An asparagine in a loop just past the end of a helix lies at the centre of this site, with tyrosines and acidic side chains spread around it. It belongs to a Streptococcus protein that contains a replication initiator A N-terminal domain, and the binder is a nanobody. All structures and binding effects here are computed by a model, not measured.

Target: MTYIFEDNCYYIPKILFQDAYYQDLSIDAIVVYTILKDKQKEVTSKGWIDSEGNIYLAYRLSEMQKMFGVGKKKMINILRMLEEHNLIEREREGVFYGYSLPYRMYINEI

Starting nanobody: QVQLQESGGGLVQPGGSLRLSCAASGFTVSDMVMGWFRQAPGKEREFVAASNWRRGSTNYADSVKGRFTISTDNAKNTVYLQMNSLNSGDTAVYYCAARIGLYSTDFEEKRAQYWGQGTQVTVSS

Backbone model:
Amino acid sequence: MTYIFEDNCYYIPKILFQDAYYQDLSIDAIVVYTILKDKQKEVTSKGWIDSEGNIYLAYRLSEMQKMFGVGKKKMINILRMLEEHNLIEREREGVFYGYSLPYRMYINEI
Amino acid sequence: QVQLQESGGGLVQPGGSLRLSCAASGFTVSDMVMGWFRQAPGKEREFVAASNWRRGSTNYADSVKGRFTISTDNAKNTVYLQMNSLNSGDTAVYYCAARIGLYSTDFEEKRAQYWGQGTQVTVSS
């Protein structure tokens, strides 16, 4: 009997390969989505919880580039693709008094 | 396979009422933002109503607010649009739509993942 490797694996939802809606989603975007979903487990200590109790990710773009080993342009394109497929929702915390606030990135369940 | 199937359209007199139904299969309606859109002849498809059951939230286009009510029956996996006080401006093909993402109840047409085939509503005397 094989061991279950729950903590050392990422799990890619099969629907991303089975549903025609996701057919044009790149493999890179699927991997990024999967890893970002897993990162939600780690962020409770960072206080990335909105006023309604929803967990969000607030990584800078440069942090994500380093995390995934990709250039800036590719990282932007991946995030756009995820957003266009409703796999993430991004909102700035706002623009207050001329300051641009960090993005809040919500990871949608499928 | 995901499918949305509208029904309940038809011909109605001004001031009348209709209830549209959207039966969903392949997903649970309470896990999606469910919406209704409509398209009149020669016009672009426009938002009518959306429901986010998990948040207990609904949105309506200004032109239908107070006259239309979106609701869900989770046991039947069905979404309804109750349309009251109908007028000729409500004549259109009505489409059911769904998307994931429960952090908002806003439902832009371009974010719809799944569409029904449409059902015709005609308001005429």
């Amino acid at each position: 009997m094989t061991y279950i490797f729950e903590d050392n694996c990422y799990y890619i939802p099969k629907i991303l390969f089975q549903d025609a809606y996701y057919q044009d989603l790149s493999i890179d975007a699927i991997v990024v989505y999967t890893i970002l979903k897993d990162k939600q487990k780690e962020v409770t200590s960072k206080g990335w919880i909105d006023s309604e109790g929803n967990i969000y990710l607030a990584y800078r773009l440069s942090e994500m580039q380093k995390m995934f080993g990709v250039g800036k342009k590719k990282m932007i394109n991946i995030l756009r693709m995820l957003e266009e497929h409703n796999l993430i929702e991004r909102e700035r915390e706002g623009v207050f008094y001329g300051y641009s606030l960090p993005y809040r990135m919500y990871i949608n369940e499928i | 396979q995901v499918q949305l199937q509208e029904s309940g359209g038809g011909l109605v007199q001004p001031g009348g009422s209709l209830r549209l139904s959207c039966a969903a299969s392949g997903f649970t309606v309470s896990d999606m933002v469910m919406g209704w859109f409509r398209q009149a002849p020669g016009k672009e498809r426009e938002f009518v109503a959306a429901s986010n059951w998990r948040r207990g939230s609904t949105n309506y286009a200004d032109s239908v607010k107070g006259r239309f009510t979106i609701s869900t029956d989770n046991a039947k996996n069905t979404v309804y649009l109750q349309m009251n006080s109908l007028n000729s401006g409500d004549t259109a093909v009505y489409y059911c739509a769904a998307r994931i993402g429960l952090y908002s109840t806003d439902f832009e047409e371009k974010r719809a993942q799944y569409w029904g085939q449409g059902t015709q509503v005609t308001v005429s005397s």

Numbering runs sequentially along each chain and follows no antibody scheme. The central asparagine is the target's Asn86, met at the outset by Ile100, Arg111 and Gln113 of the binder's CDR3 loop. Substituted residues always belong to the binder, and the partners they touch belong to the target. Each variant is built on the running best and compared with it.

The first variant combines Ile100→Asn, Tyr103→Val, Arg111→Lys and Gln113→Leu, all in CDR3. Ile100 rests on the target's Asn86 and Ile110, and Tyr103 on Asn54, Glu89, Tyr106 and Asn108. Arg111 hydrogen-bonds to Glu83 and Asn86, and Gln113 to Tyr22 and Asn86. The variant is predicted to leave the binder far less able to bind. It has no reliable placement on the target, and with four contact residues changed, none can be singled out.

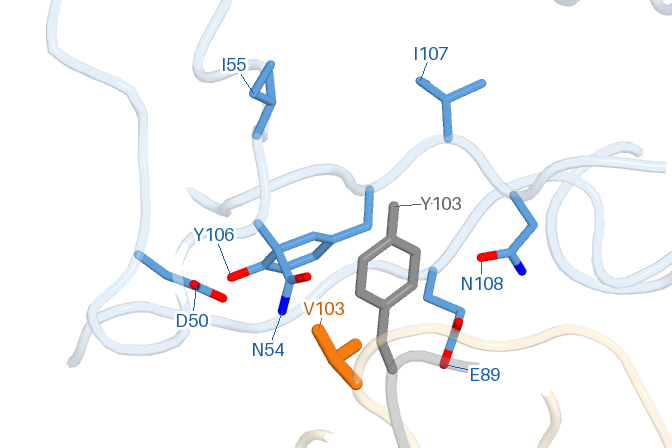
Tyr103→Val near the target's Asn54, Glu89 and Tyr106, with the old side chain gray, the new one orange and target residues blue. Dashes in these pictures mark polar contacts in a single prediction; a bond that most other predictions lack is treated as absent in the text.

Next come Arg55→Tyr, Leu102→Phe, Ser104→Leu and Tyr114→Asp. Arg55, in CDR2, forms a salt bridge with Glu52, Leu102 and Ser104 graze Glu89, and Tyr114 hydrogen-bonds to Asp19. Predicted binding is far worse than that of the running best. No clear pose emerges. Removing the salt bridge and putting an acid near Asp19 could both be costly.

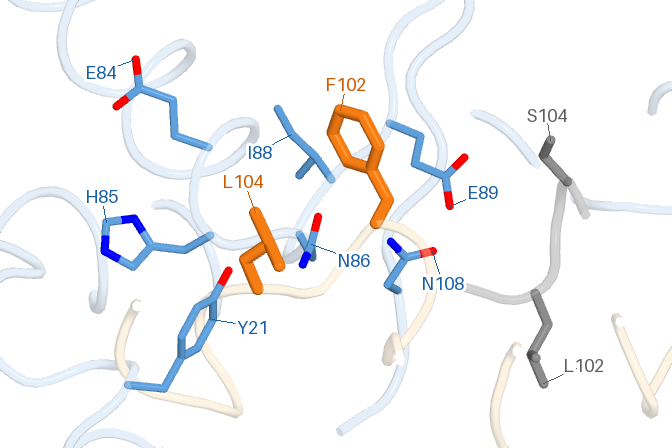
Leu102→Phe and Ser104→Leu, laid onto the earlier design's pose, with the target's Asn86, Glu89 and Asn108.

Ile100→Thr, Ser104→Gly, Arg111→Gly and Tyr114→Ile alter residues that touch Asn86, Glu89, Glu83 and Asp19, respectively. The computed outcome is a large loss of binding, with the complex left undefined. Every side chain shrinks, and two new glycines may also make CDR3 too flexible.

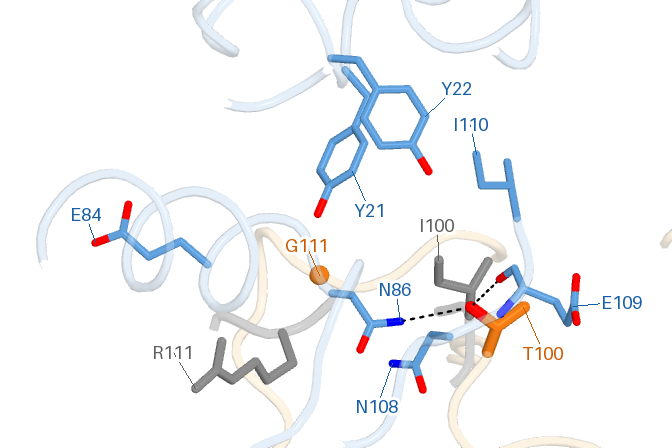
Ile100→Thr and Arg111→Gly, with the target's Asn86, Asn108 and Ile110.

Arg111→Tyr and Gln113→Asn change two hydrogen-bonding partners of Asn86. Arg111 also reaches the backbone of Glu83, and Gln113 lies against Tyr21. Predicted affinity falls steeply, and the binder finds no settled position. Tyrosine lacks arginine's charge and flexibility, while asparagine may be one carbon too short to link Tyr22 and Asn86.

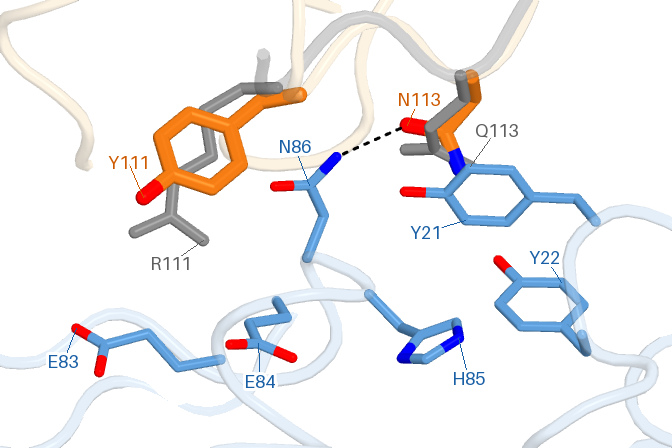
Arg111→Tyr and Gln113→Asn, with the target's Tyr21, Tyr22, Glu83 and Asn86.

Another variant carries Asp31→Asn, Ile100→Leu, Leu102→Ile and Ser104→Val. Asp31, in CDR1, has no steady partner, Ile100 sits on Asn86 and Ile110, and the other two brush Glu89. These substitutions are expected to leave the binder better able to bind, and all four enter the running best. Leu100 lies on Asn86 and Asn108, and the backbone of Ile102 hydrogen-bonds to Glu89 and Asn108. The binder's Arg99 and Arg111 each add a bond to Asn86, though Tyr103 leaves Asn108. Isoleucine and valine favor an extended backbone, which may help align CDR3 with the target's strand at Glu89. One fewer negative charge could also suit this acidic site.

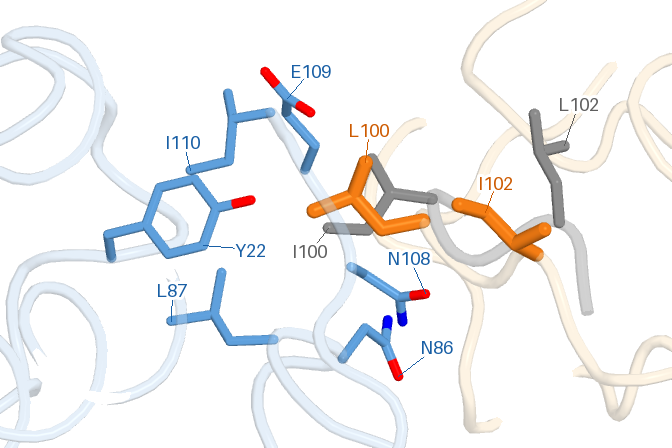
Ile100→Leu and Leu102→Ile, with the target's Asn86, Asn108 and Ile110.

Arg55→Gln and Arg99→Met replace two arginines. Arg55 pairs with Glu52, while Arg99, in CDR3, pairs with Glu89 and hydrogen-bonds to Asn86. Modelled binding is far poorer than for the running best, and the pose is uncertain. Neutral side chains cannot keep either salt bridge, which plausibly explains the drop.

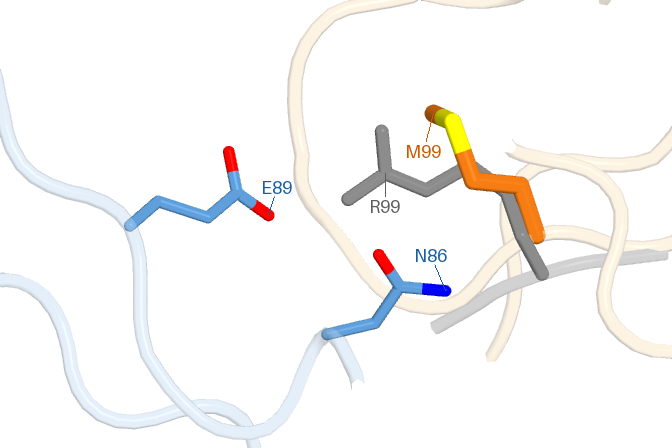
Arg99→Met, laid onto the earlier design's pose, with the target's Asn86 and Glu89.

Leu100→Tyr, Gly101→Ser, Tyr103→Phe and Tyr114→Trp follow. Leu100 meets Asn86 and Asn108, Gly101 skims Glu89 and Asn108, Tyr103 covers Asn54, Glu89 and Tyr106, and Tyr114 bonds to Asp19. The predicted result is a severe loss of binding. No dependable complex forms in the model. Added bulk at 100 and 101 may crowd the loop, and two hydroxyls disappear at 103 and 114.

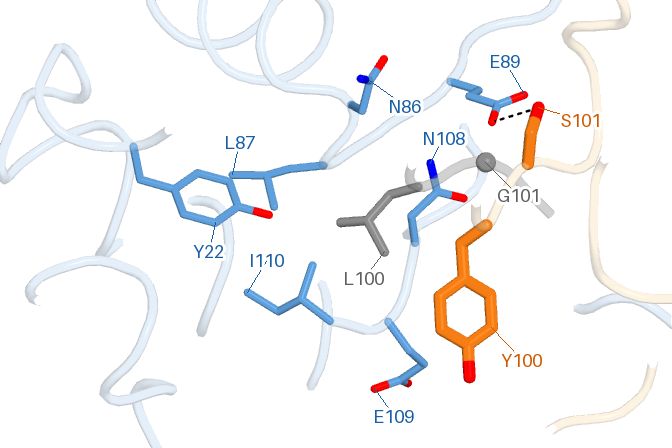
Leu100→Tyr and Gly101→Ser, with the target's Asn86, Glu89, Asn108 and Ile110.

Arg99→Tyr and Gln113→Trp put aromatic rings in place of two side chains that hydrogen-bond to Asn86 and also reach Glu89 and Tyr22, respectively. Computed affinity drops sharply, and the binder's placement is unresolved. Rigid rings probably cannot reproduce the bonds that these flexible polar side chains make.

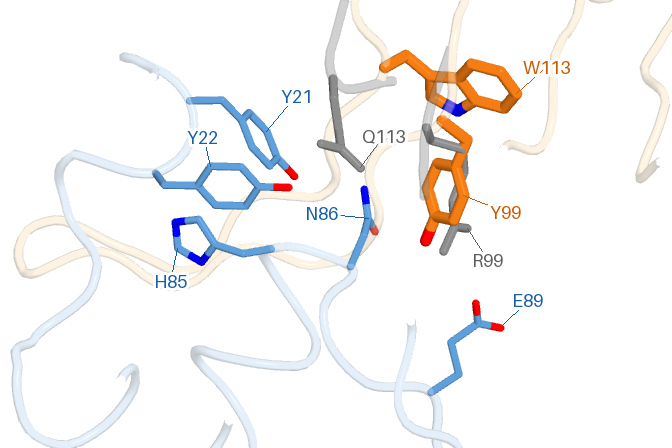
Gln113→Trp and Arg99→Tyr, laid onto the earlier design's pose, with the target's Tyr21, Tyr22, Asn86 and Glu89.

Val33→Ile, Tyr103→Lys, Thr105→Val and Arg111→Lys are tried together. Val33 and Thr105 have no steady partners, Tyr103 lies on Asn54, Glu89 and Tyr106, and Arg111 bonds to Glu83 and Asn86. The variant is predicted to leave the binder better able to bind, and it becomes the running best. Lys103 forms salt bridges with Asp50 and Glu52, stays against Tyr106 and bonds to Glu89 through its backbone. Lys111 keeps the arginine's bonds, Ile33 and Val105 stay clear of the target, and Arg99 loses its salt bridge. The new charge pairing at 103 is the likeliest source of the gain, although it is not tested alone. Lys111 also appeared in the first variant, whose loss now seems to lie with the other substitutions.

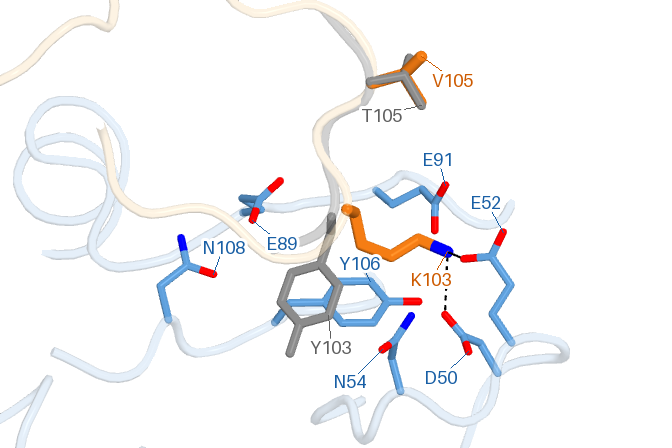
Tyr103→Lys and Thr105→Val, with the target's Asp50, Glu52, Glu89 and Tyr106.

The next set is Arg55→Ile, Ile102→Asn, Val104→His and Gln113→Leu. Arg55 pairs with Glu52, the backbones of Ile102 and Val104 bond to Glu89, and Gln113 bonds to Tyr22 and Asn86. Binding is predicted to be much weaker than that of the running best, with no trustworthy pose. The hydrocarbon side chains at 55 and 113 cannot make the former polar contacts, and the other two substitutions may unsettle the backbone pairing.

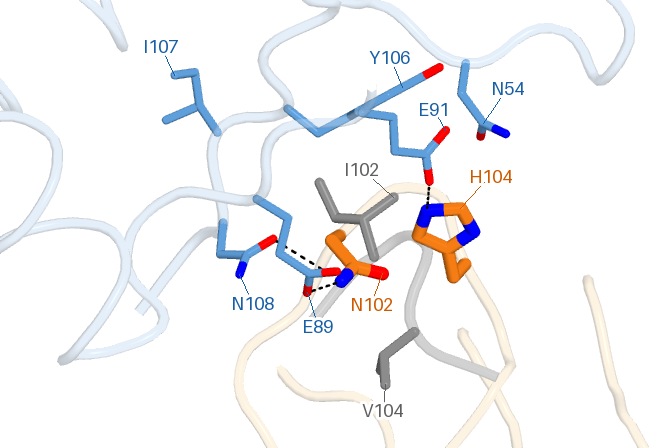
Ile102→Asn and Val104→His, with the target's Asn54, Glu89, Tyr106 and Asn108.

Met32→Ala, Leu100→Asp, Lys103→Arg and Gln113→Asn come next. Met32 has no steady contact, Leu100 rests on Asn86 and Ile110, Lys103 bridges Asp50 and Glu52, and Gln113 links Tyr22 and Asn86. The modelled outcome is a large loss of binding, and no definite pose remains. An acid against Ile110 and a shortened amide at 113 are both plausible causes, so little can be concluded about arginine at 103.

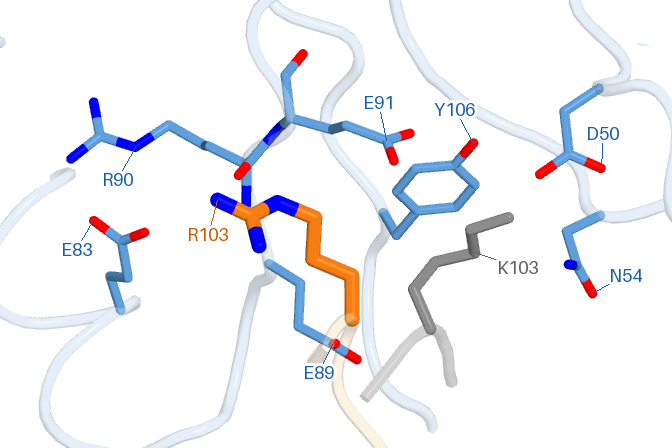
Lys103→Arg, laid onto the earlier design's pose, with the target's Asp50, Glu89, Glu91 and Tyr106.

Gly101→Ser and Lys111→His change a glycine in light contact with Glu89 and Asn108, and a lysine bonded to Glu83 and Asn86. Predicted affinity is much lower. Ser101 gains a hydrogen bond to Glu89, but His111 keeps only its backbone bond to Asn86. Histidine, shorter and mostly neutral, probably cannot reach the Glu83 carbonyl near the end of the helix. The serine may also strain the loop despite its new bond.

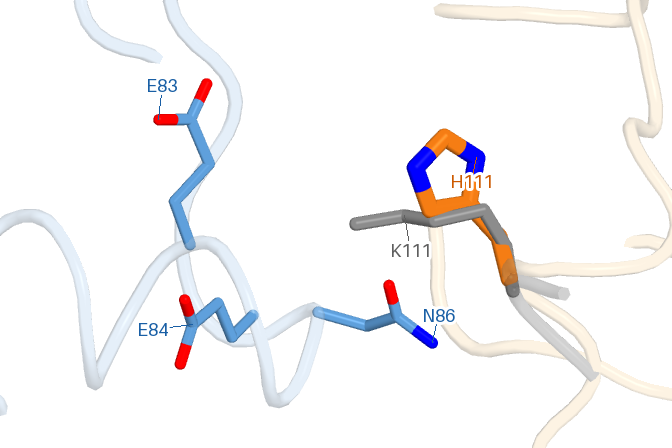
Lys111→His, with the target's Glu83, Glu84 and Asn86.

Arg55→Glu, Gly101→Arg, Ile102→Leu and Ala112→Asn affect the salt bridge to Glu52, two residues beside Glu89 and Asn108, and a faint contact with Tyr21. The variant is expected to leave the binder far less able to bind. Its position on the target is unclear. Glu55 would repel Glu52, and arginine may not fit where glycine sat.

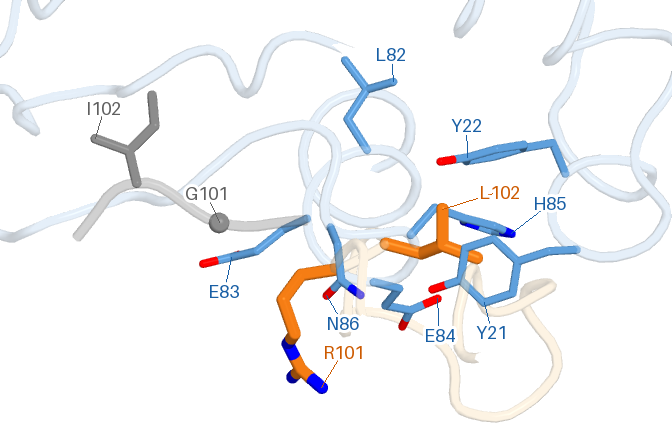
Ile102→Leu and Gly101→Arg, laid onto the earlier design's pose, with the target's Tyr21, Glu83 and Asn86.

Val29→Phe and Met32→Tyr enlarge two CDR1 residues that have no steady contact with the target. Computed binding is better than that of the running best, and both are carried forward. Phe29 makes no lasting contact, and Tyr32 only grazes Tyr22 and Ile110. Nearby, the binder's Asn31 gains a hydrogen bond to the backbone of Glu109, while Ile102 shifts its side-chain contact from Asn108 to Tyr106 and Tyr114 leaves Tyr21. The effect may be indirect, with the rings supporting the shape of CDR1.

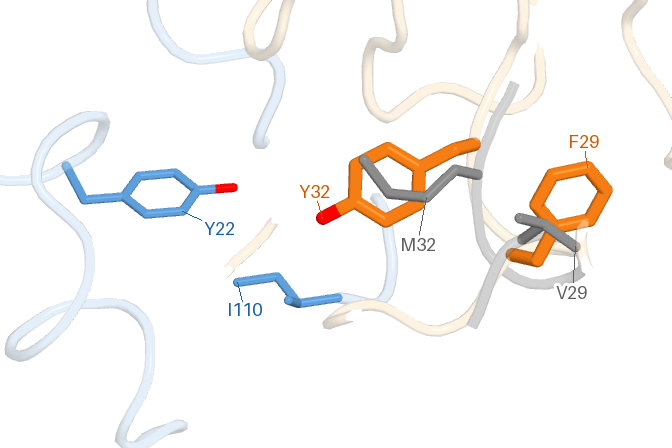
Met32→Tyr and Val29→Phe, with the target's Tyr22 and Ile110.

Tyr32→Trp and Ile102→Ser replace that lightly touching tyrosine and the isoleucine lying on Tyr106. The predicted outcome is a loss of binding, though a more moderate one than the earlier losses. Trp32 has no steady partner. Ser102 keeps the backbone bonds and adds side-chain hydrogen bonds to Glu89 and Asn108, but gives up Tyr106. Polar bonds must compete with water, and here they may not repay the lost nonpolar contact.

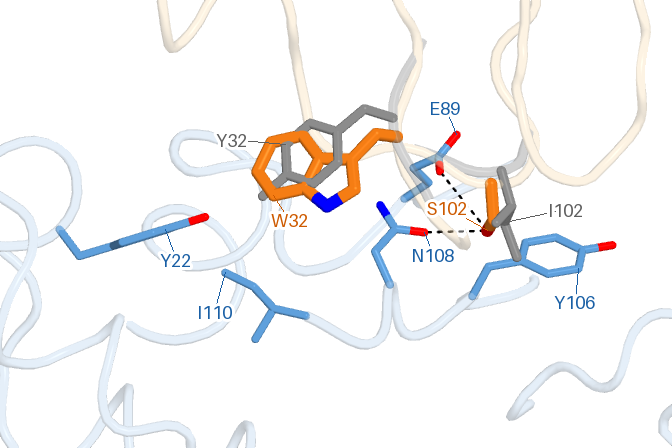
Ile102→Ser and Tyr32→Trp, with the target's Tyr22, Glu89, Tyr106 and Asn108.

Tyr32→His, Arg55→Thr, Gly101→Ala and Tyr114→Arg alter two faint contacts, at 32 and 101, along with the salt bridge to Glu52 and the hydrogen bond to Asp19. Modelled affinity falls a long way. Arg114 forms a salt bridge with Asp19 and Ala101 still skims the surface, but His32 and Thr55 lose touch, and Lys111 drops one bond to Asn86. The new charge pair apparently cannot offset the combined losses.

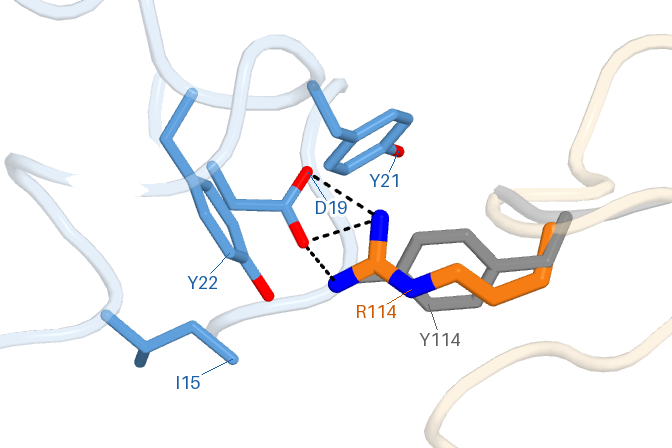
Tyr114→Arg, with the target's Ile15, Asp19, Tyr21 and Tyr22.

Trp53→Gly, Leu100→Tyr, Lys103→Leu and Val104→Ser form another set. Trp53, in CDR2, has no steady partner. Leu100 touches Asn86 and the stretch from Asn108 to Ile110, Lys103 bridges Asp50 and Glu52, and Val104 bonds to Glu89 through its backbone. The variant is predicted to leave the binder much less able to bind. Leu103 lies on Glu89, Glu91 and Tyr106 without salt bridges, Tyr100 misses Asn86, and Ser104 loses the backbone bond. Lys111 also loses bonds to Glu83 and Asn86, suggesting that the disturbance spreads along CDR3.

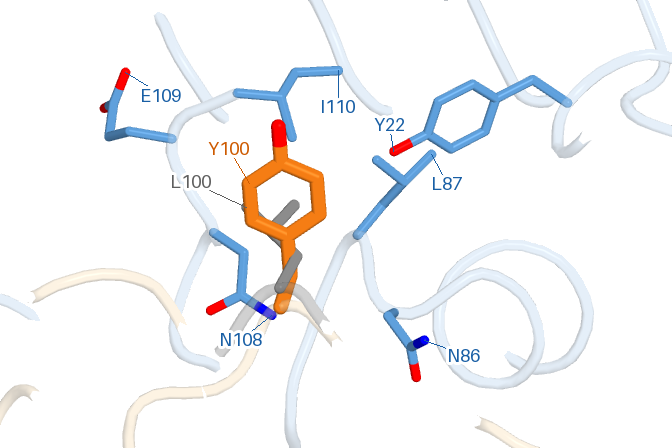
Leu100→Tyr, with the target's Asn86, Asn108, Glu109 and Ile110.

Arg55→Asp, Arg99→Glu, Ile102→Leu and Tyr114→Phe change partners of Glu52, Asn86, Tyr106 and Asp19, respectively. Predicted binding is far below that of the running best, and no convincing pose is found. Two charge reversals facing an acidic surface are the probable cause, and phenylalanine also lacks the hydroxyl to bond with Asp19.

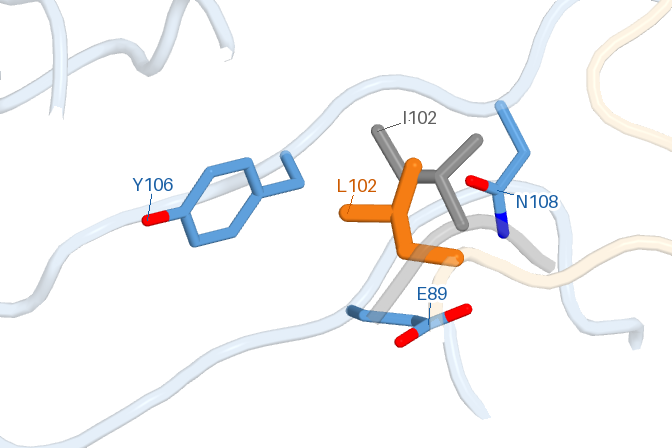
Ile102→Leu, with the target's Glu89, Tyr106 and Asn108.

The best design overall carries Val29→Phe, Asp31→Asn, Met32→Tyr, Val33→Ile, Ile100→Leu, Leu102→Ile, Tyr103→Lys, Ser104→Val, Thr105→Val and Arg111→Lys. It is predicted to bind far better than the starting nanobody, and its interface is modelled with confidence.

Final nanobody: QVQLQESGGGLVQPGGSLRLSCAASGFTFSNYIMGWFRQAPGKEREFVAASNWRRGSTNYADSVKGRFTISTDNAKNTVYLQMNSLNSGDTAVYYCAARLGIKVVDFEEKKAQYWGQGTQVTVSS

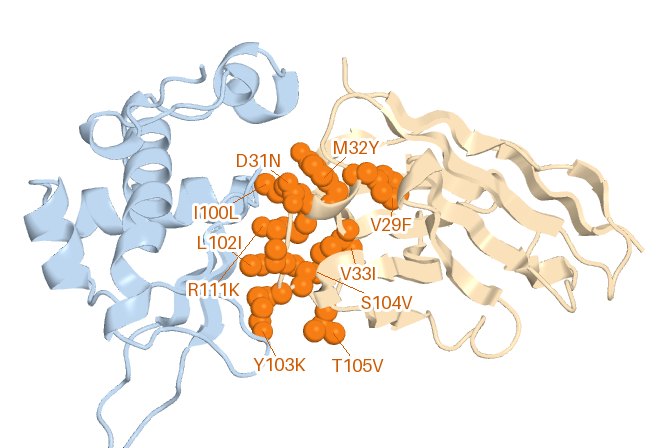
The whole final complex, with the target pale blue, the binder pale orange and side chains that differ from the start as orange spheres.

Because substitutions always come in groups, the preferences at single positions are inferences. The predictions favor positive charge facing the target's Asp50 and Glu52, supplied by the binder's Arg55 and Lys103. Around the target's Asn86 they favor long, flexible hydrogen-bond donors: Arg99, Gln113, and lysine or arginine at 111, which also reaches the Glu83 backbone. Position 100 suits a medium aliphatic side chain against Asn86 and Ile110. Glycine at 101, isoleucine at 102 and valine at 104 suit the stretch of CDR3 whose backbone bonds to Glu89 and Asn108. At the edges, the binder's Tyr114 meets Asp19 and its Asn31 meets Glu109, with aromatic residues at 29 and 32 possibly lending support.

The predictions disfavor acids at the binder's contact positions, removal of the charge at 55, rings at 99, 100, 111 or 113, and a shorter or nonpolar side chain at 113. They also caution against trading an established contact for a new hydrogen bond or salt bridge, since several variants gain one and are still predicted to bind less well.